Substitutions in a nanobody modeled against a DUF2461 protein

The target was a DUF2461 domain-containing protein from Flavobacteriaceae, possibly a single domain of it.

Target sequence: MFHPNKPIYKDHLGAGFDKKPKTADFYFELGIDRCIFAGGLWRPEPKVLRSVRETIDYDGEELVKILNKKSFKTRFGELFEDAKLTNAPKGFAKDHKHIEFLKNKTFAVFQEFSTKETNKAKFDDELIAAYKEMLPFRRYLNKAITV

Starting nanobody, numbered sequentially rather than by an antibody scheme: DVQLVESGGGLVQAGGSLRLSCAASGFTFEDLPMYWGRQAPGKGREWVSGIVGKNGNIAYASSVKGRFTISRDNAKNTLYLQMNNLKPEDTALYYCVKMSEEVDPVTGELSITLYWGQGTQVTVSS

This is the structural model for those sequences.
């Protein structure tokens, strides 16, 4: 079930759509006090992580653009930090322009909904809005892992 | 076309039990996430329970945990909600719900669509 002290997914992106293994999908969980809408890649396998880092190396400006969009940042904040590397990953300079992205092992964002929010008439609209706002981020990641 | 048809509602006294069914058609049911929602009189819709994946990751709203049990029979394309120890606060129209990613064929835009059934009424008297 939901555990606020732990990663918000298990072996695949949880209670969301399981369209294909090892893709950046989304996750929705009903919890005791909160509901979570999340998406992205949670500790992907090393080969997938390498592909994502290669994409950031040559196209990291697009990721900056997605994450810094005002509406995106308002809804999701920053990338979820999960065991981020202290040093540059192998094969990347420590002064790389996008070094802070490259240090990540997880590329996920989330929005929490209170129990009050889930009981309101417009909750479906909020889920749809969160899904649509996240979609460019998921598309960026899915492009990065299909090579 | 996606169709979701709920049944099994009725009048029941507090402490009683009901089993709801949702017959699904128009999509491949197996492994897809399915949910139960409800709408009490004068209230917004709320999520009650969900079941996701082949091995059945299951979640419940706190108000029903321990009393309700979600299950599915993929061979019959049917979702179930066993409701025990019913309370007057459980009075609501109960829906099964499917979330689906769909591409608008005109715009090419990916979006999420929520399919709600027609609902089955559960009324719990004190």
């Amino acid at each position: 079930m939901f555990h606020p002290n732990k990663p918000i997914y298990k072996d695949h992106l949880g209670a969301g759509f399981d369209k294909k293994p090892k893709t950046a999908d989304f996750y929705f969980e009903l919890g005791i006090d909160r509901c979570i809408f999340a998406g992205g890649l949670w500790r992907p396998e090393p080969k997938v992580l390498r592909s994502v880092r290669e994409t950031i190396d040559y196209d990291g400006e697009e990721l900056v653009k997605i994450l810094n969009k005002k509406s995106f940042k308002t809804r999701f904040g920053e990338l979820f930090e999960d065991a981020k590397l202290t040093n540059a990953p192998k094969g990347f300079a420590k002064d790389h322009k996008h070094i802070e992205f490259l240090k990540n092992k997880t590329f996920a964002v989330f929005q929490e909904f209170s129990t009050k929010e889930t009981n309101k008439a417009k909750f479906d609209d909020e889920l749809i809005a969160a899904y649509k706002e996240m979609l460019p981020f998921r598309r960026y990641l899915n492009k990065a892992i299909t090579v | 076309d996606v169709q979701l048809v709920e049944s099994g509602g009725g009048l029941v006294q507090a402490g009683g039990s009901l089993r709801l069914s949702c017959a699904a058609s128009g999509f491949t049911f197996e492994d897809l996430p399915m949910y139960w929602g409800r709408q009490a009189p004068g209230k917004g819709r709320e999520w009650v329970s969900g079941i996701v994946g082949k091995n059945g990751n299951i979640a419940y709203a706190s108000s029903v945990k321990g009393r309700f049990t979600i299950s599915r029979d993929n061979a019959k394309n049917t979702l179930y909600l066993q409701m025990n120890n019913l309370k007057p606060e459980d009075t609501a129209l109960y829906y099964c719900v499917k979330m689906s990613e769909e591409v608008d064929p005109v715009t090419g835009e990916l979006s999420i669509t929520l399919y709600w059934g027609q609902g089955t009424q559960v009324t719990v008297s004190s």

All structures and outcomes below were computed rather than measured, so every effect on binding is a prediction.

The first trial, S100Y in CDR3, ranked worse than the starting design, which remained the template. Ser100 had only grazed the target's Phe17, and with tyrosine the complex could not be modeled reliably. The position may have lacked room for a ring.

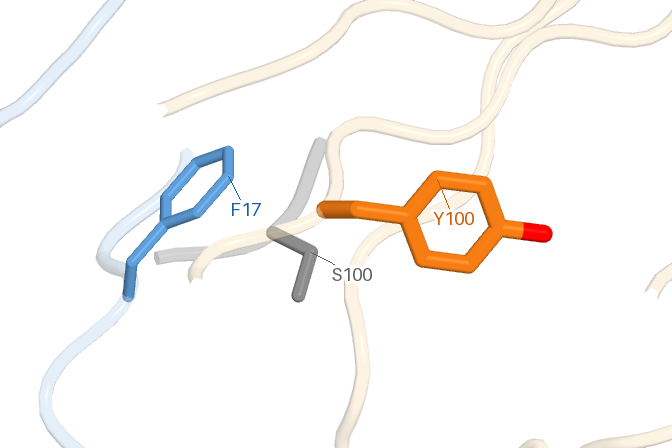
S100Y beside target Phe17, with the old side chain in gray, the new one in orange and target residues in blue. The close-ups each come from a single predicted structure, whose polar contacts are dashed; some don't hold up in repeat predictions, and the text doesn't count them.

With L110I/S111I, also in CDR3, predicted binding was reduced. Leu110 had rested against the target's Leu135, while Ser111 had brushed target Ile128, Tyr131 and Lys132. Two β-branched residues may have strained the loop, but no dependable pose emerged to show this.

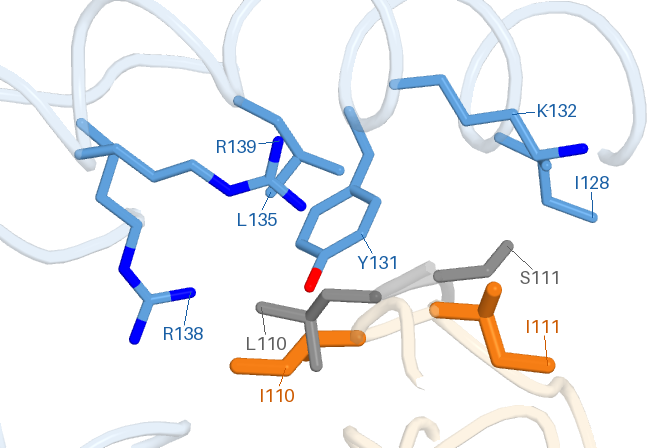
L110I/S111I with target Ile128, Tyr131, Lys132 and Leu135.

P33S/E101W ranked worse. Pro33 in CDR1 had lain against target Phe17. Glu101 in CDR3 had formed salt bridges with target Lys19 and Arg138 and a hydrogen bond with Tyr131. Tryptophan cannot form salt bridges, a plausible cost, although the variant's placement was uncertain and Ser33 may have contributed.

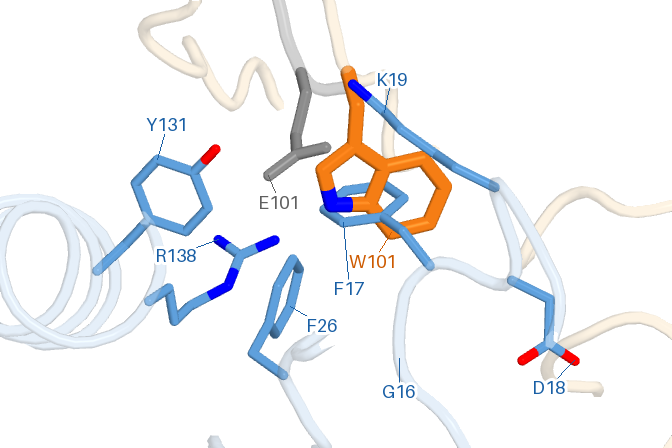
E101W, laid onto the template's pose, near target Phe17, Lys19, Tyr131 and Arg138.

Predicted binding was weaker for S100D/L114V, which gave no trustworthy complex. These CDR3 substitutions put a charge near target Phe17 and shortened the side chain that had met target Asp124. Either could have been responsible.

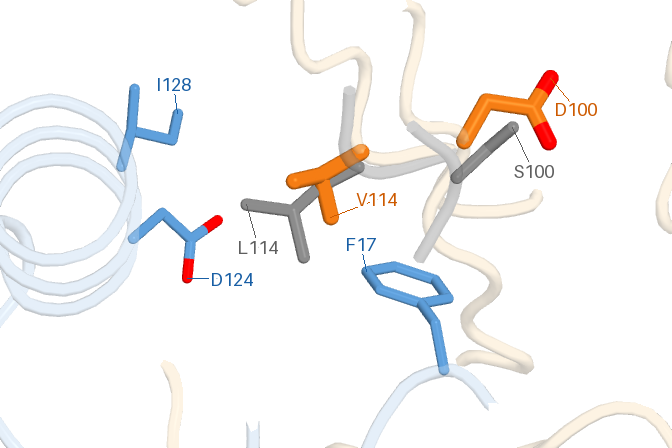
S100D/L114V, laid onto the template's pose, with target Phe17, Asp124 and Ile128.

G50A in CDR2 left predicted binding essentially unchanged. Alanine, like glycine, made only glancing contact with target Leu30. Elsewhere, the binder's Met99 reached target Leu127, while its Glu101 lost the salt bridge to Lys19. The template was kept.

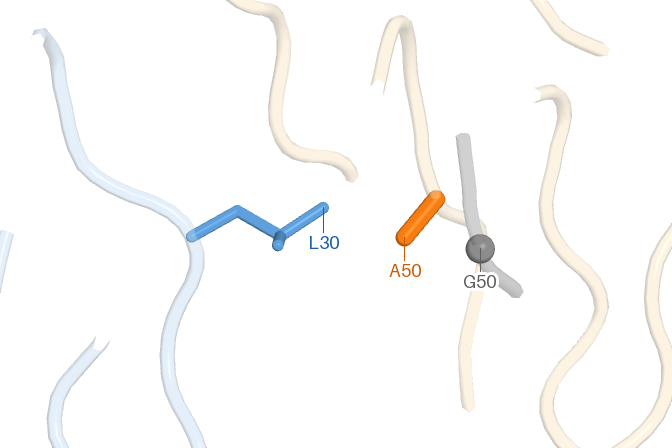
G50A next to target Leu30.

I112M in CDR3 improved predicted binding. Ile112 had sat among the target's Phe17, Phe26, Ile128 and Tyr131. In a shifted pose, methionine exchanged Phe26 for Leu127, which the binder's Met99 also reached. A longer, flexible chain probably suited this hydrophobic patch, even though binder Trp47 lost Leu30 and Glu101 lost Lys19. This variant became the template.

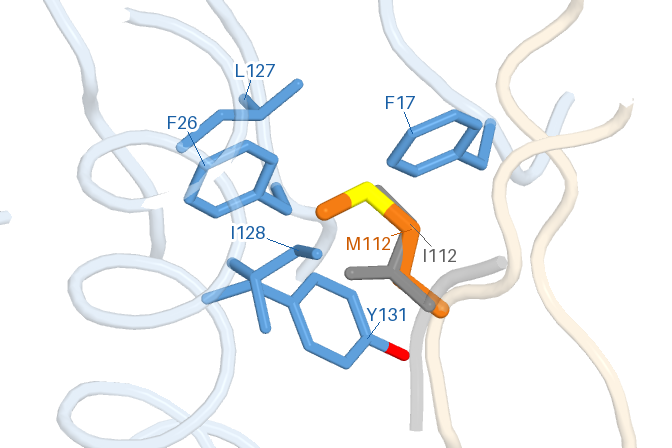
I112M among target Phe17, Phe26, Leu127, Ile128 and Tyr131.

V52N/M112P ranked worse, and its binding mode was unresolved. Val52 in CDR2 had contacted target Ala15, Phe28 and Leu30, a nonpolar setting ill suited to asparagine. Proline lacks methionine's reach and constrains the backbone, so both substitutions were plausible liabilities.

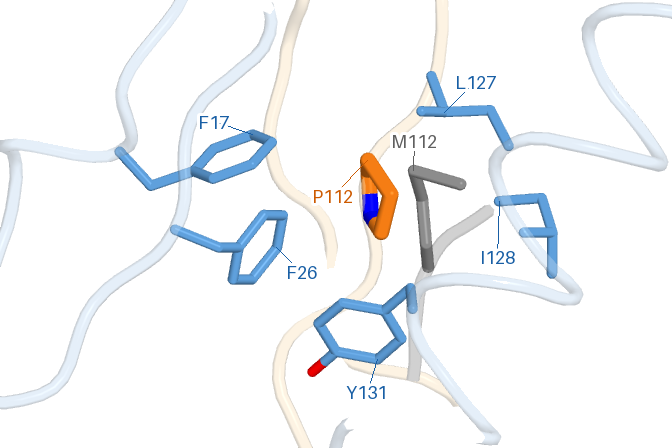
M112P with target Phe17, Phe26, Leu127, Ile128 and Tyr131.

G53T/M99I ranked far better. In CDR2, Thr53 met target His12, where glycine had made no lasting contact. In CDR3, Ile99 kept methionine's contacts with target Phe17 and Phe28 but traded Leu127 for Phe26. The pose shifted: binder Tyr35 hydrogen-bonded to the backbone of Phe28, Val52 met Tyr27 and Trp47 regained Leu30, while Glu101 left Phe17. A closer fit along the target strand containing Phe28 may explain the gain, which could not be assigned to either substitution alone. Both were carried forward.

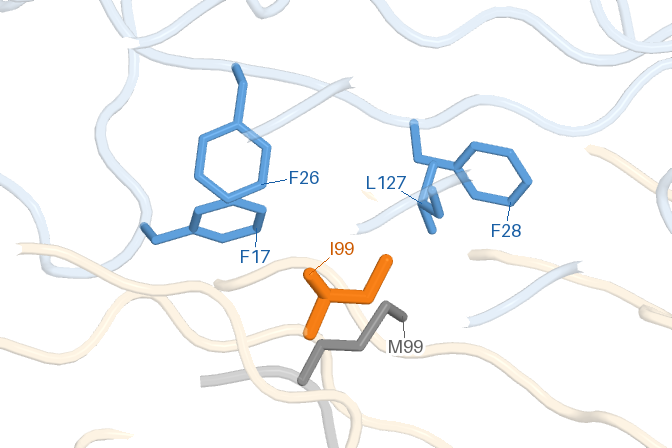
M99I with target Phe17, Phe26, Phe28 and Leu127.

Predicted binding was reduced by T53L/S111N. Leu53 gave up threonine's contact with target His12 and only skimmed Phe17, whereas Asn111, like serine, hardly engaged target Tyr131. The lost contact was the more visible cost, though the two effects were not separated.

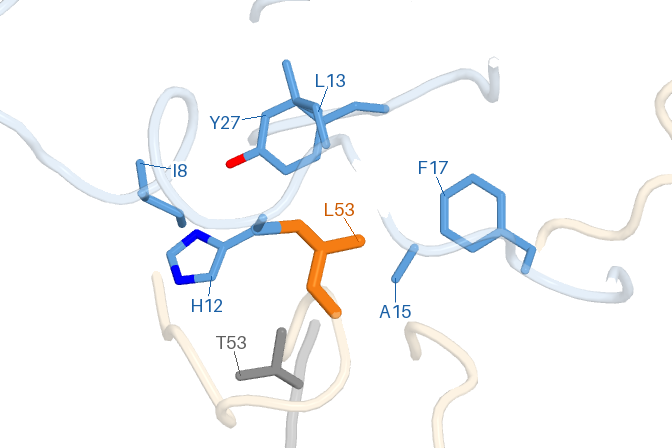
T53L near target His12, Ala15, Phe17 and Tyr27.

L110F ranked about the same as the template and was not adopted. Phenylalanine leaned on target Leu135 just as leucine had, and the larger ring found no additional partner.

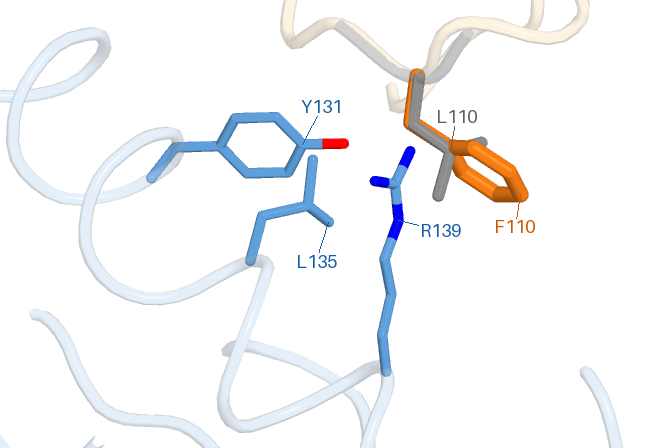
L110F beside target Tyr131, Leu135 and Arg139.

For N57R/A59G in CDR2, predicted binding was stronger. Asn57 had scarcely reached target His12, but arginine extended to Ile8 and Glu29 and formed a salt bridge with Asp11. Gly59 loosened the contact that alanine had made with target Leu30. A long, positive side chain near acidic residues seemed the likelier source of the gain, although it was not tested alone. The pair entered the template.

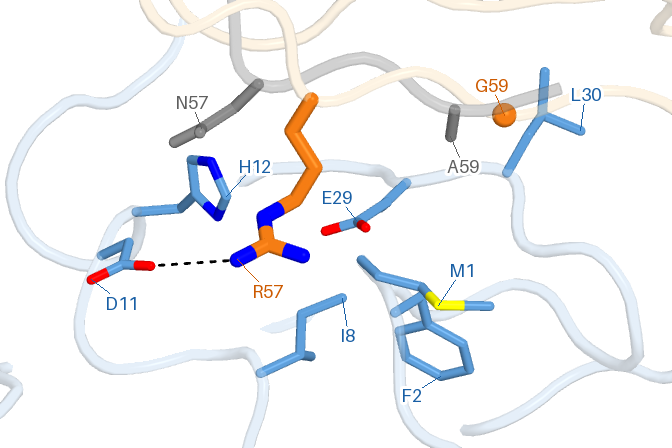
N57R/A59G with target Ile8, Asp11, His12, Glu29 and Leu30.

T53S/E101Y ranked far worse and could not be placed with confidence. Serine removed a methyl group from the residue touching target His12. Tyrosine removed the charge of Glu101, which in this template paired with target Lys20 and Arg138. As with tryptophan earlier, an aromatic residue seemed a poor replacement for the carboxylate, though each was accompanied by another substitution.

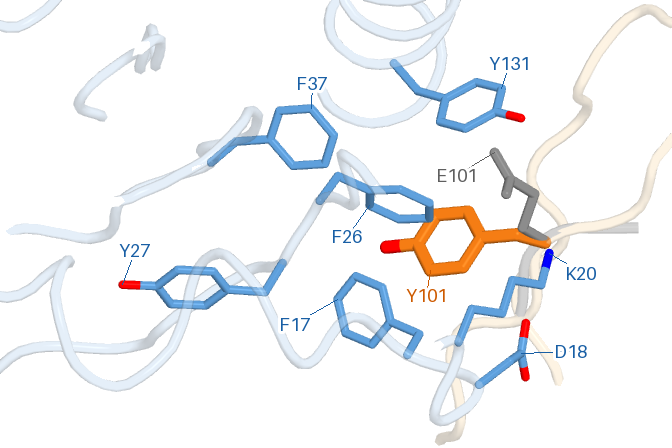
E101Y, laid onto the template's pose, near target Asp18, Lys20, Phe26 and Tyr131.

With D31A/I99R, predicted binding was much weaker, and no reliable pose was found. Asp31 in CDR1 had been at the fringe of target Lys19, whereas Ile99 had nestled against Phe17 and Phe28. Forcing a charged group into that hydrophobic site was probably the greater penalty.

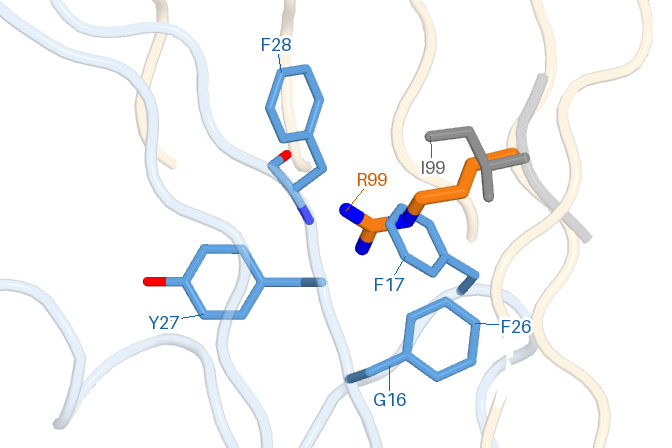
I99R, laid onto the template's pose, among target Phe17, Phe26 and Phe28.

P33D/L114I ranked better. Ile114 retained leucine's contact with target Asp124 and added Leu127. Asp33 lost proline's contact with target Phe17 and lay only loosely against Phe26 and Tyr27. The binder's Leu32 withdrew from target residues 17 to 19, while its Lys54 gained a salt bridge with Asp25 and a hydrogen bond to the Phe26 backbone. Part of the benefit may therefore have been indirect. Both substitutions were kept.

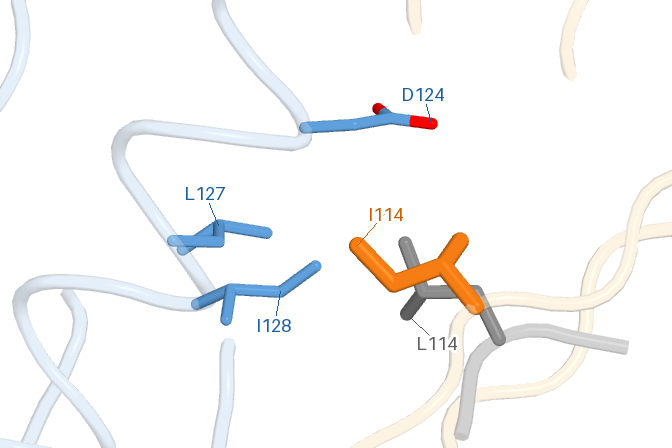
L114I with target Asp124, Leu127 and Ile128.

G59R made no appreciable difference to predicted binding. Where glycine had been marginal, arginine contacted target Leu30 and formed a salt bridge with Glu29. However, binder Asn55 lost target Tyr27 and binder Lys65 lost Ile32, perhaps offsetting the gain. Glycine stayed in the template.

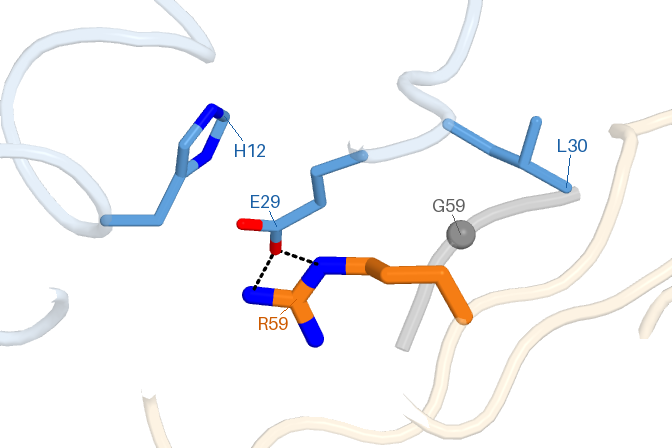
G59R near target His12, Glu29 and Leu30.

N55H in CDR2 ranked level with the template. Asn55 had touched target Tyr27 and hydrogen-bonded to Glu29, whereas histidine held no stable contact. Binder Trp47, Val52 and Lys54 also lost packing, while Asp33 gained a salt bridge with target Lys19. The contacts did not readily explain the even result, and asparagine was retained.

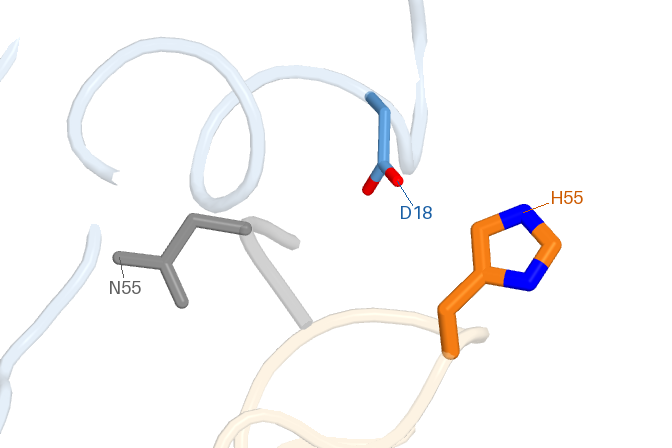
N55H with target Asp18, the template laid onto the variant's pose.

R57S/M112Y greatly reduced predicted binding and left the pose undetermined. Serine could not keep the salt bridge that Arg57 now made with target Glu29. Tyrosine was perhaps too bulky and rigid for methionine's place among target Phe26, Leu127, Ile128 and Tyr131. Their separate costs remained unknown.

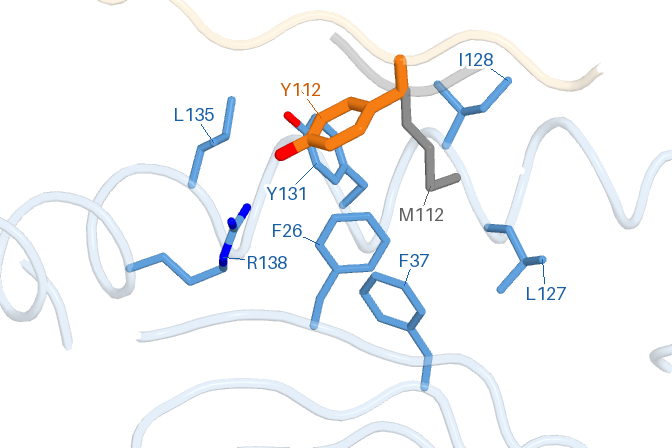
M112Y, laid onto the template's pose, among target Phe26, Leu127, Ile128 and Tyr131.

The best design overall carried P33D/G53T/N57R/A59G/M99I/M112/L114I as its set of changed positions, with Met112 arising from I112M. It ranked far better than the starting nanobody, and its interface was modeled with confidence.

Final sequence: DVQLVESGGGLVQAGGSLRLSCAASGFTFEDLDMYWGRQAPGKGREWVSGIVTKNGRIGYASSVKGRFTISRDNAKNTLYLQMNNLKPEDTALYYCVKISEEVDPVTGELSMTIYWGQGTQVTVSS

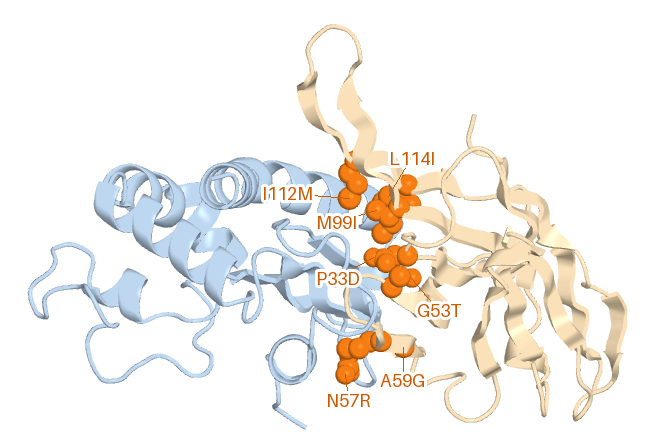
The final complex, with the target in pale blue, the binder in pale orange and side chains that differ from the start as orange spheres.

Against this target, the predictions favored hydrophobic coverage of the strand residues Phe26, Phe28 and Leu30 and the helical residues Phe123, Leu127, Ile128 and Tyr131. The binder supplied it through aliphatic Ile99, flexible Met112, Ile114 and the framework's Trp47. Leucine or phenylalanine at binder position 110 served about equally against target Leu135.

Around that core, the favored design had complementary polar groups. Binder Glu101 paired with target Arg138 and Tyr131, while Lys54 and Arg57 met the acidic Asp25 and Glu29. Binder Tyr35 and Lys54 hydrogen-bonded to the target strand's backbone, and Trp116 to target Asp124. Threonine was the preferred residue among those tried at binder position 53, and enlarging positions 50 or 59 alone brought no predicted gain.

The predictions disfavored tyrosine at binder position 100. With less certainty, because these substitutions came in pairs, they also argued against a charge at 99 or 100, an aromatic residue at 101, proline or tyrosine at 112, asparagine at 52 and the loss of Arg57.